Side-chain replacements in a minibinder for very short patch repair endonuclease

The target is very short patch repair endonuclease from Pseudomonadota.

Target sequence: MGMNRSENMRRIRSKNTAPEMAVRRLAHGLGYRYRLHRKDIPGKPDLVFPGRRKVIFIHGCFWHQHPGCREGRPPKSNAAYWLPKLERNIERDKAALAQLAAARWEVLVIWECETKNHEATRQALLDFLGPPHLAGKGQ

Starting binder sequence: NVKEELEITEFELEIVYFLLRVTRKIFMKIYRIVVDLEELEDDPKVSKKTKKEIKKIIKILQPILKILMPMIFALEDEEDELDEEEEELEKEQ

Computed backbone of the complex, before any changes:
């Protein structure tokens, strides 16, 4: 019983998908400190950097309709069935981005297909987040 | 009491997260197979006999996608409802 309820629920909410884990490992290895899945933030971002006021979404290409991506195309058959349901996710994404911008959060979206390129993902993290915390903090 | 209700809600969230993870994984695997088969169905190097078999496989797989997708969205809606319930219960403590 050493873990509090809020911390346990945050661990349960983590999807632990391979793309999510890849981004988390890169951010951790670079020295960034982050929080997982804060439900009180619009859109429930995958990574939250409260001190930097920045969030990262890791989007499945099909579910969030990555433009120009082969993985984002619905099956040819039954397009009339798929497209309206996927539009729901697109509208929720738009609303979350608008709410985050109004609250002065900076947002990075990393698509699932992009996470396979670790060097590009690493560079995107550095460009978005800025310098990591310095190691000069004492023990 | 509120503590017991919170524990029940959190247990239900745990189940919903697990089901979402499983059903999304299954959906994406079948979806990728269907997309690959549709590309082969359009390939002029593939014989008419083989294209006929590809169509049979797609007919088997497509109904599974049609079943899984509304299940995933229903689970997402349940997740949202449970998150809201959890927030309200936490305020009552």

Every structure and every shift in binding described here comes from computation, not from experiment.

1. The starting design is the first baseline, and its E87, in helix 2, rests against target K39. Is the E87D variant predicted to be an improvement? No, the two are roughly equal. The shorter D87 forms a salt bridge with K39, while the backbone of binder K66 loses its hydrogen bond to target Y81. The gain and loss may offset each other, and E87 stays.

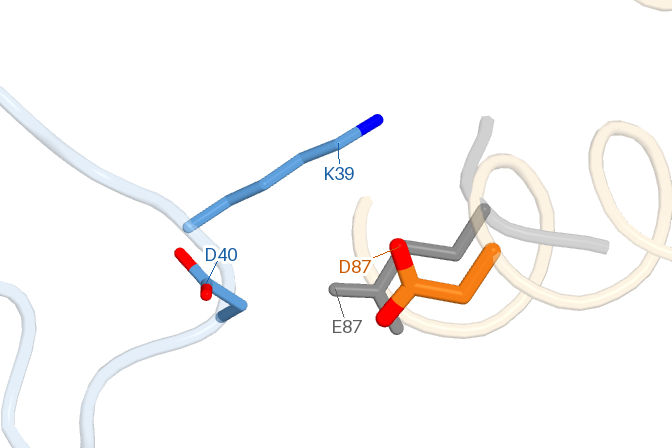
E87D beside target K39 and D40, with the old side chain in gray, the new one in orange and target residues in blue. In every panel, a dashed line is a polar contact in that particular model; a bond that most other predictions lack is treated as absent in the text.

2. Binder D77, in helix 2, only grazes target R88. Does D77N reduce predicted binding? No, binding holds. The neutral N77 hydrogen-bonds to R88, but binder D80 loses its salt bridge to target K44, and binder E87 leaves target K39. The charge at position 77 appears dispensable here, though the replacement is not kept.

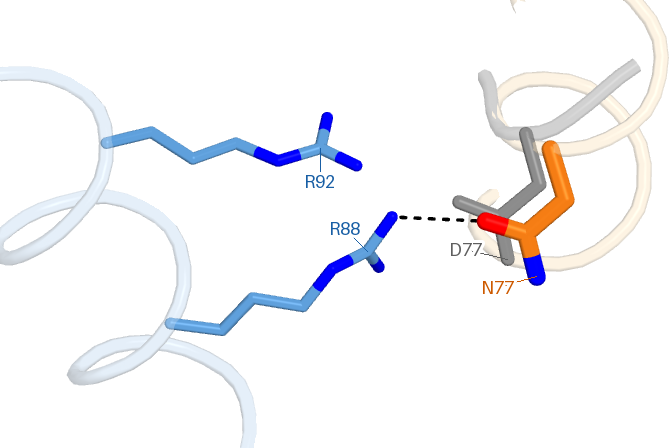
D77N with target R88 and R92.

3. Binder Y17, in helix 1, lies against target I12 and R13 and hydrogen-bonds to the latter. Does Y17Q gain or lose affinity relative to the baseline? Neither; computed affinity is conserved. Q17 still touches R13, and binder P70 meets target Y81, while binder F27 and Y31 shed some contacts. The ring at position 17 seems inessential, but the baseline is unchanged.

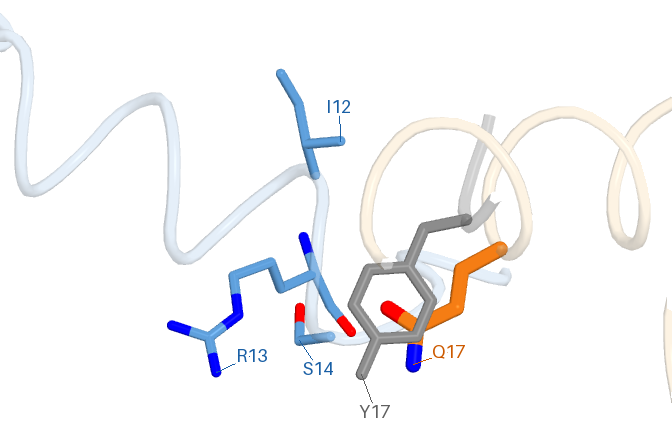
Y17Q with target I12, R13 and S14.

4. Binder E39, in helix 1, forms a salt bridge with target R70. Is the charge reversal E39R expected to improve on the baseline? No, it comes out about level and is set aside. R39 sits near the like charge of target R73, and binder D36 also loses its bridge to R70. New contacts elsewhere, including binder F73 against target R88, may compensate.

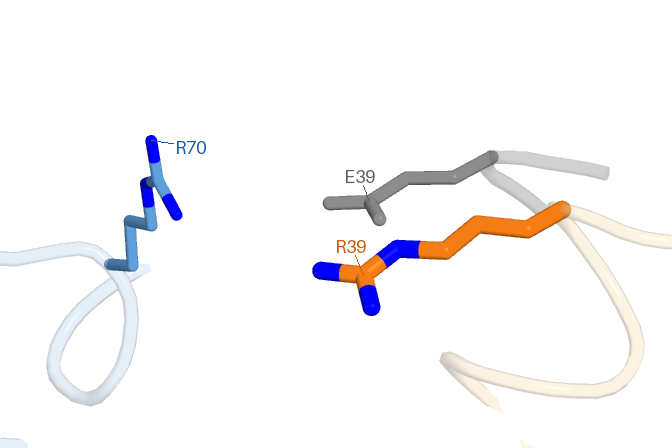
E39R with target R70.

5. In binder helix 2, E86 forms salt bridges with target R13 and K39, while E90 brushes target R5 and K39. Do E86W and E90Y together reduce binding? No, modelled binding holds. W86 lies against target R5 and M9, and Y90 meets R5 and K39 and hydrogen-bonds to target S6. Aromatic packing may substitute for the lost charge pairs, but neither replacement is tested alone or carried forward.

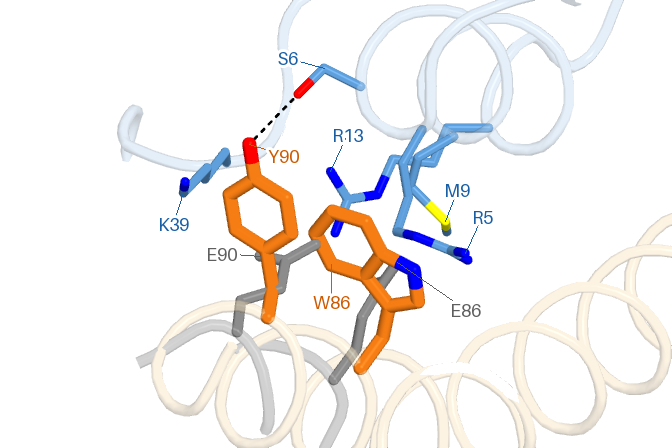
E86W and E90Y with target R5, S6, M9, R13 and K39.

6. Binder D77 has only its glancing contact with target R88. Does the D77P variant gain or lose affinity? It loses a great deal of predicted affinity and is discarded. No reliable bound arrangement emerges, so its contacts cannot be read. Proline lacks the backbone amide hydrogen that a helix uses, and since asparagine is tolerated here, distortion of helix 2 is a likelier cause than loss of charge.

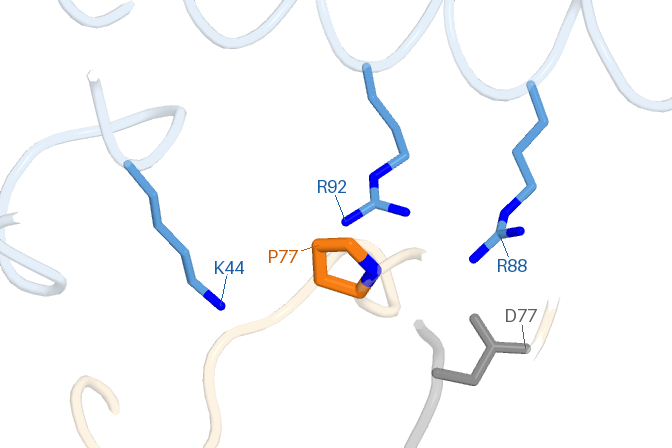
D77P, laid onto the earlier design's pose, with target K44, R88 and R92.

7. Binder E38, in helix 1, leans on target K76 and hydrogen-bonds to its backbone. Is E38Y predicted to be an improvement? No, it is roughly equal, and E38 remains. Y38 settles against target P75 instead, while binder Y31 stops packing against target R73 and P74. The new ring seems to gain contact at the expense of an existing one.

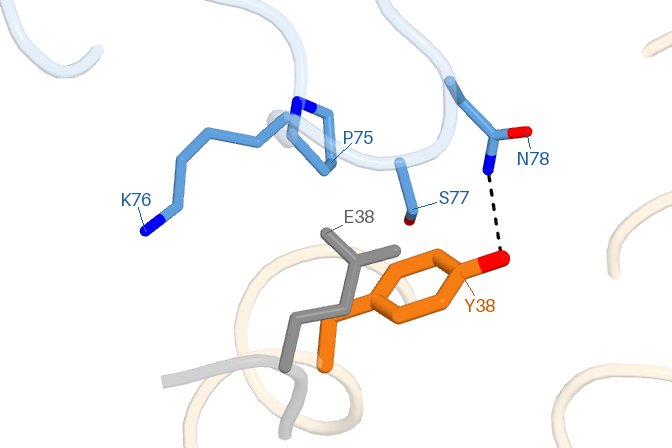
E38Y with target P75, K76, S77 and N78.

8. Does E38W, which puts a still larger ring in place of the binder glutamate that holds target K76, reduce binding? No, binding is predicted to hold. W38 reaches target P75 and N78, but binder Y31 again loses packing with target R73 and P74, along with its hydrogen bond to the backbone of target E71. Both aromatics apparently just redistribute contacts, and this one is also left behind.

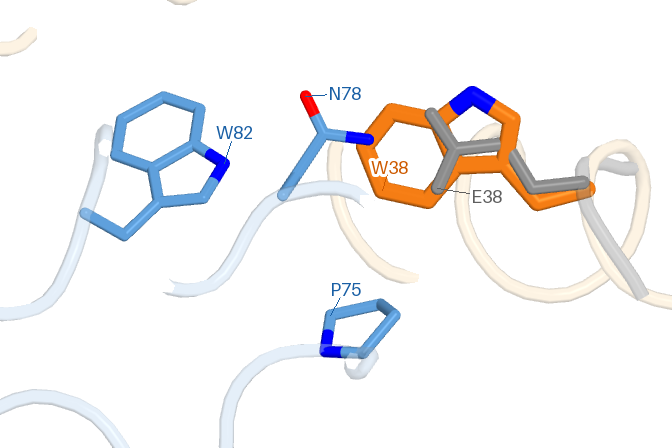
E38W, with the old binder laid onto the new pose, beside target P75, N78 and W82.

9. Binder D42, in helix 1, makes a salt bridge with target K76. Does D42Y gain or lose affinity? Neither; modelled affinity is conserved. Y42 finds no lasting partner on the target, which suggests that the bridge contributes little, as is common for charge pairs exposed to water. The baseline keeps D42.

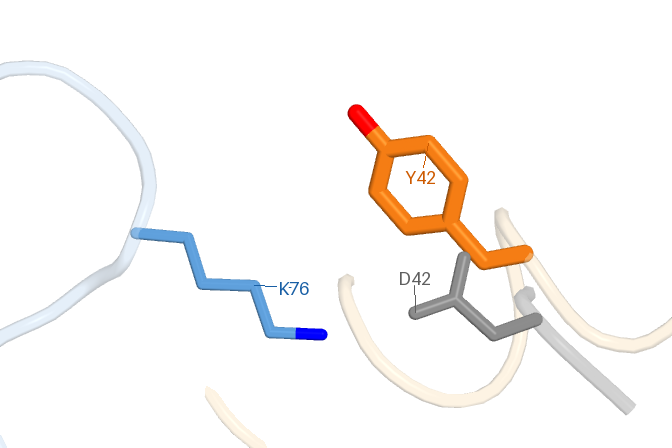
D42Y with target K76.

10. Binder E79, in helix 2, has no consistent contact with the target. Is E79K expected to do better than the baseline? No, about the same, so it is not adopted. K79 brings a positive charge near target K44, which loses its salt bridge to binder D80. Meanwhile binder D77 pairs with target R92 and binder F73 meets target R88, perhaps balancing the cost.

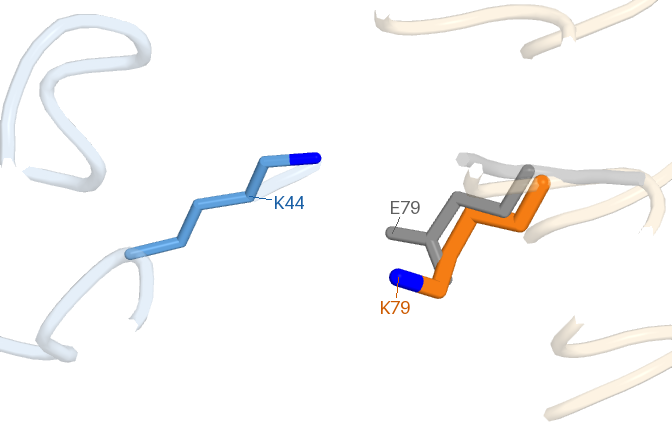
E79K with target K44.

11. Binder E87 still rests against target K39. Is the E87M variant predicted to be an improvement? Yes, it is, and it becomes the baseline. M87 lies against both K39 and target D40. Elsewhere, binder E38 gains hydrogen bonds to target S77, and binder M69 reaches target K85. Since aspartate brings no benefit even with a salt bridge, this spot probably prefers a long, uncharged side chain that can follow the lysine's hydrocarbon stem without repelling D40.

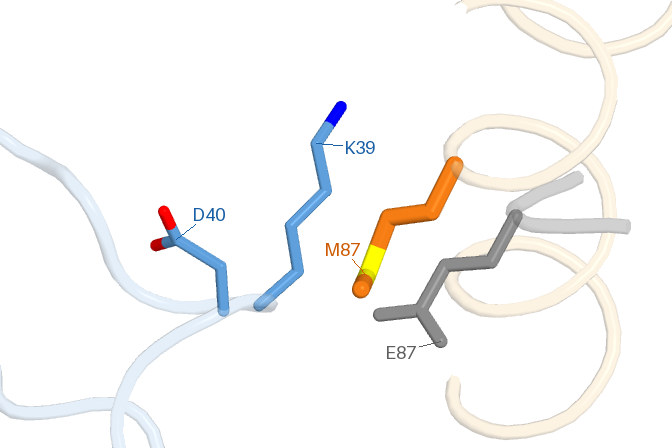
E87M with target K39 and D40.

12. Binder F27, in helix 1, nestles among target F62, W63 and W82. Does F27L reduce binding relative to the new baseline? Yes, predicted binding falls, and F27 is retained. L27 touches only W63, and binder M69 loses contact with target L86. Leucine is hydrophobic too, but it probably lacks the reach and flat face needed to span this aromatic cluster.

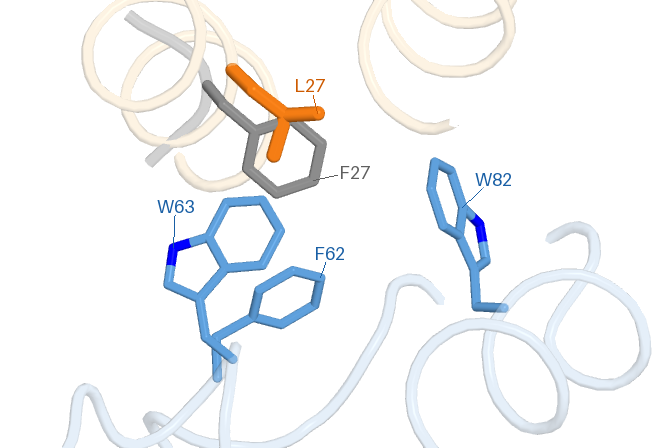
F27L with target F62, W63 and W82.

13. Binder V35, in helix 1, just skims target R73 and P75. Does V35I gain or lose affinity? It gains computed affinity and joins M87 in the baseline. I35 fits against target R70, E71 and R73. Binder R32 and E38 gain salt bridges to target E71 and R73, respectively, although binder Y31 and V34 give up some packing. The extra carbon plausibly fills space along this target loop that valine leaves open.

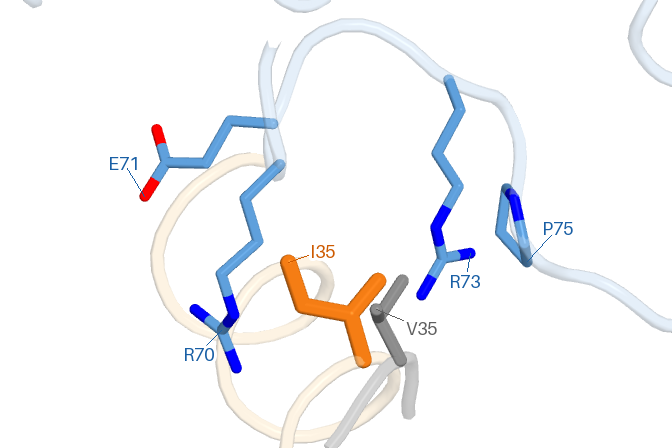
V35I with target R70, E71, R73 and P75.

14. With I35 in place, binder F27 still contacts target F62, W63 and W82. Does F27L reduce binding in this setting? Yes, predicted binding drops sharply, and the variant is rejected. L27 again keeps only W63. Binder Y31 and R32 lose packing against target E71, and binder I35 loses target R70, while binder R24 newly touches W63. The larger penalty suggests that the phenylalanine also helps seat helix 1 against the loop.

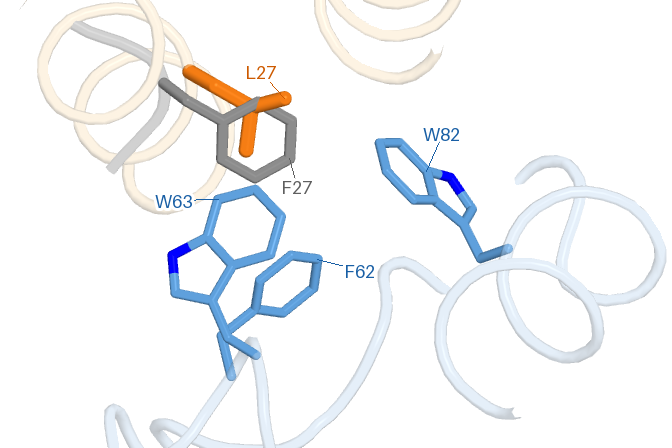
F27L in the I35 binder, with target F62, W63 and W82.

15. Binder E4, near the beginning of helix 1, has no stable partner on the target. Does E4R gain or lose affinity? Neither; predicted affinity is conserved. R4 finds no partner either, so the position probably lies outside the working interface. E4 stays.

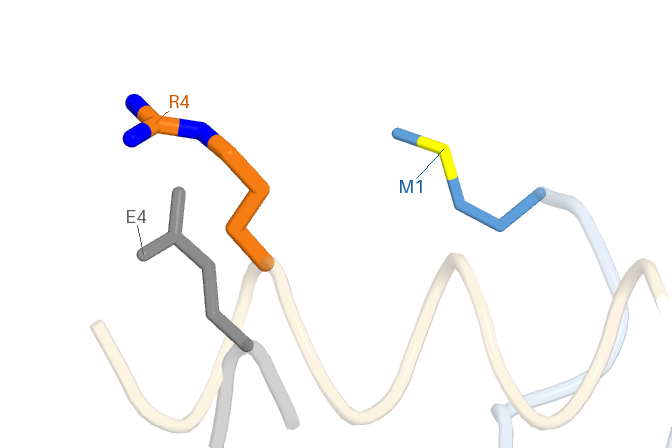
E4R with target M1.

16. Binder R21, in helix 1, makes only faint contact with target S14 and K15. Is R21H predicted to improve on the baseline? No, it is roughly equal, and R21 remains. The shorter H21 makes no persistent contact, and losing so light a touch apparently costs little.

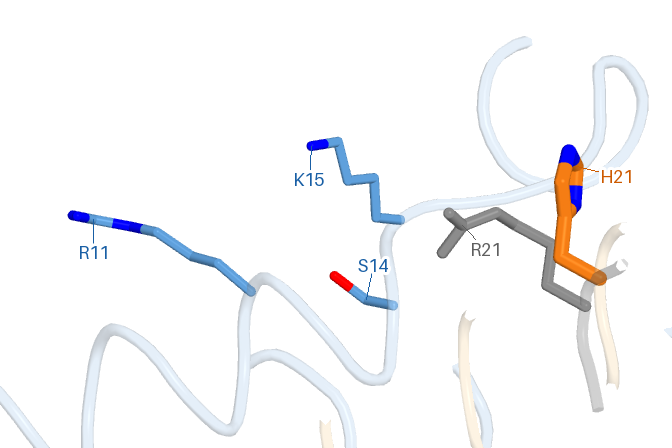
R21H with target R11, S14 and K15.

17. In the current baseline, binder E10 in helix 1 has no regular target contact, while binder F73 in helix 2 lies against target K85 and R88. Do E10Q and F73Y together reduce binding? No, they increase predicted binding, and both enter the baseline. Y73 keeps the ring's packing, extends it to target N89, and hydrogen-bonds to N89 and the backbone of K85. Q10 remains unengaged. The tyrosine hydroxyl offers a plausible explanation, but no variant separates the replacements, so the gain belongs to the pair.

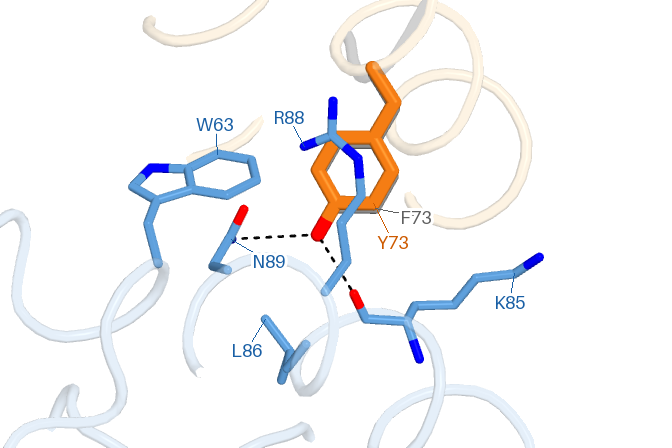
F73Y with target W63, K85, L86, R88 and N89.

18. In binder helix 1, I35 fits against target R70, E71 and R73, and E39 forms a salt bridge with R70. Does combining I35D with E39D gain or lose affinity? It loses heavily in predicted affinity, and the baseline stands. Both aspartates pair with target R73, and D39 also pairs with target K76. However, the isoleucine's packing disappears, binder Y31 loses its hold on E71, and binder E38 loses its bridge to R73. The new salt bridges seem a poor exchange for a close fit along the loop, though neither replacement can be blamed individually.

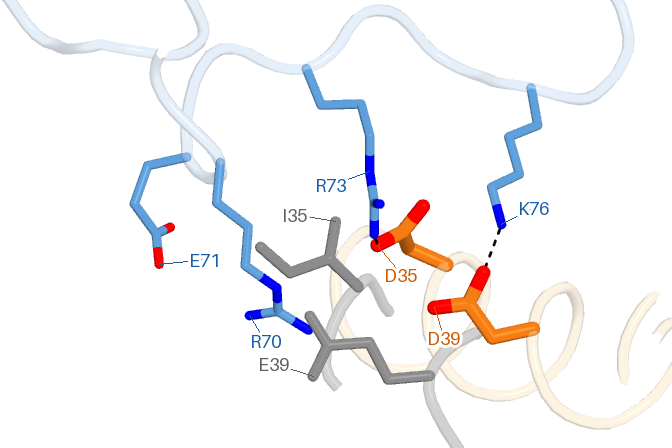
I35D and E39D with target R70, E71, R73 and K76.

The best design overall is variant 17, which carries E10Q, V35I, F73Y and E87M. It is predicted to bind far better than the starting design, and its interface is modelled with confidence.

Final binder sequence: NVKEELEITQFELEIVYFLLRVTRKIFMKIYRIVIDLEELEDDPKVSKKTKKEIKKIIKILQPILKILMPMIYALEDEEDELDEEEMELEKEQ

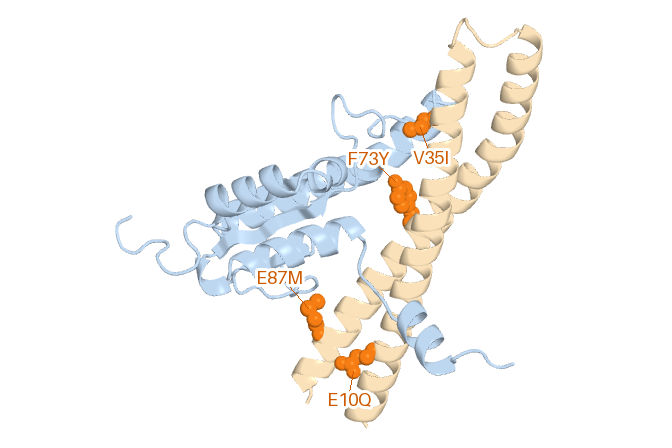
The whole final complex, with the target in pale blue, the binder in pale orange and the side chains that differ from the start as orange spheres.

The predictions favor a binder that covers target F62, W63 and W82 with large hydrophobic side chains. Binder F27 spans this cluster and does better than leucine in both settings tried. Binder M28, Y31, L65, M69 and I72 share the patch, although no variant tests them.

Around that core, the predictions favor close packing: isoleucine at binder position 35 against target R70, E71 and R73, and methionine at 87 against target K39 and D40. Tyrosine at 73, favored in combination with Q10, offers both a ring and hydrogen bonds to target K85 and N89. Acidic binder residues, including D36, E39, D42, D77 and D80, complement the target's lysines and arginines, but several individual salt bridges can be lost or rearranged with little computed effect.

The changes to avoid are shrinking binder F27 to leucine, putting proline into helix 2 at position 77, and replacing I35 and E39 together with aspartates. Aromatic rings at binder positions 38, 42, 86 and 90, and charge reversals at 4, 39 and 79, bring no predicted advantage.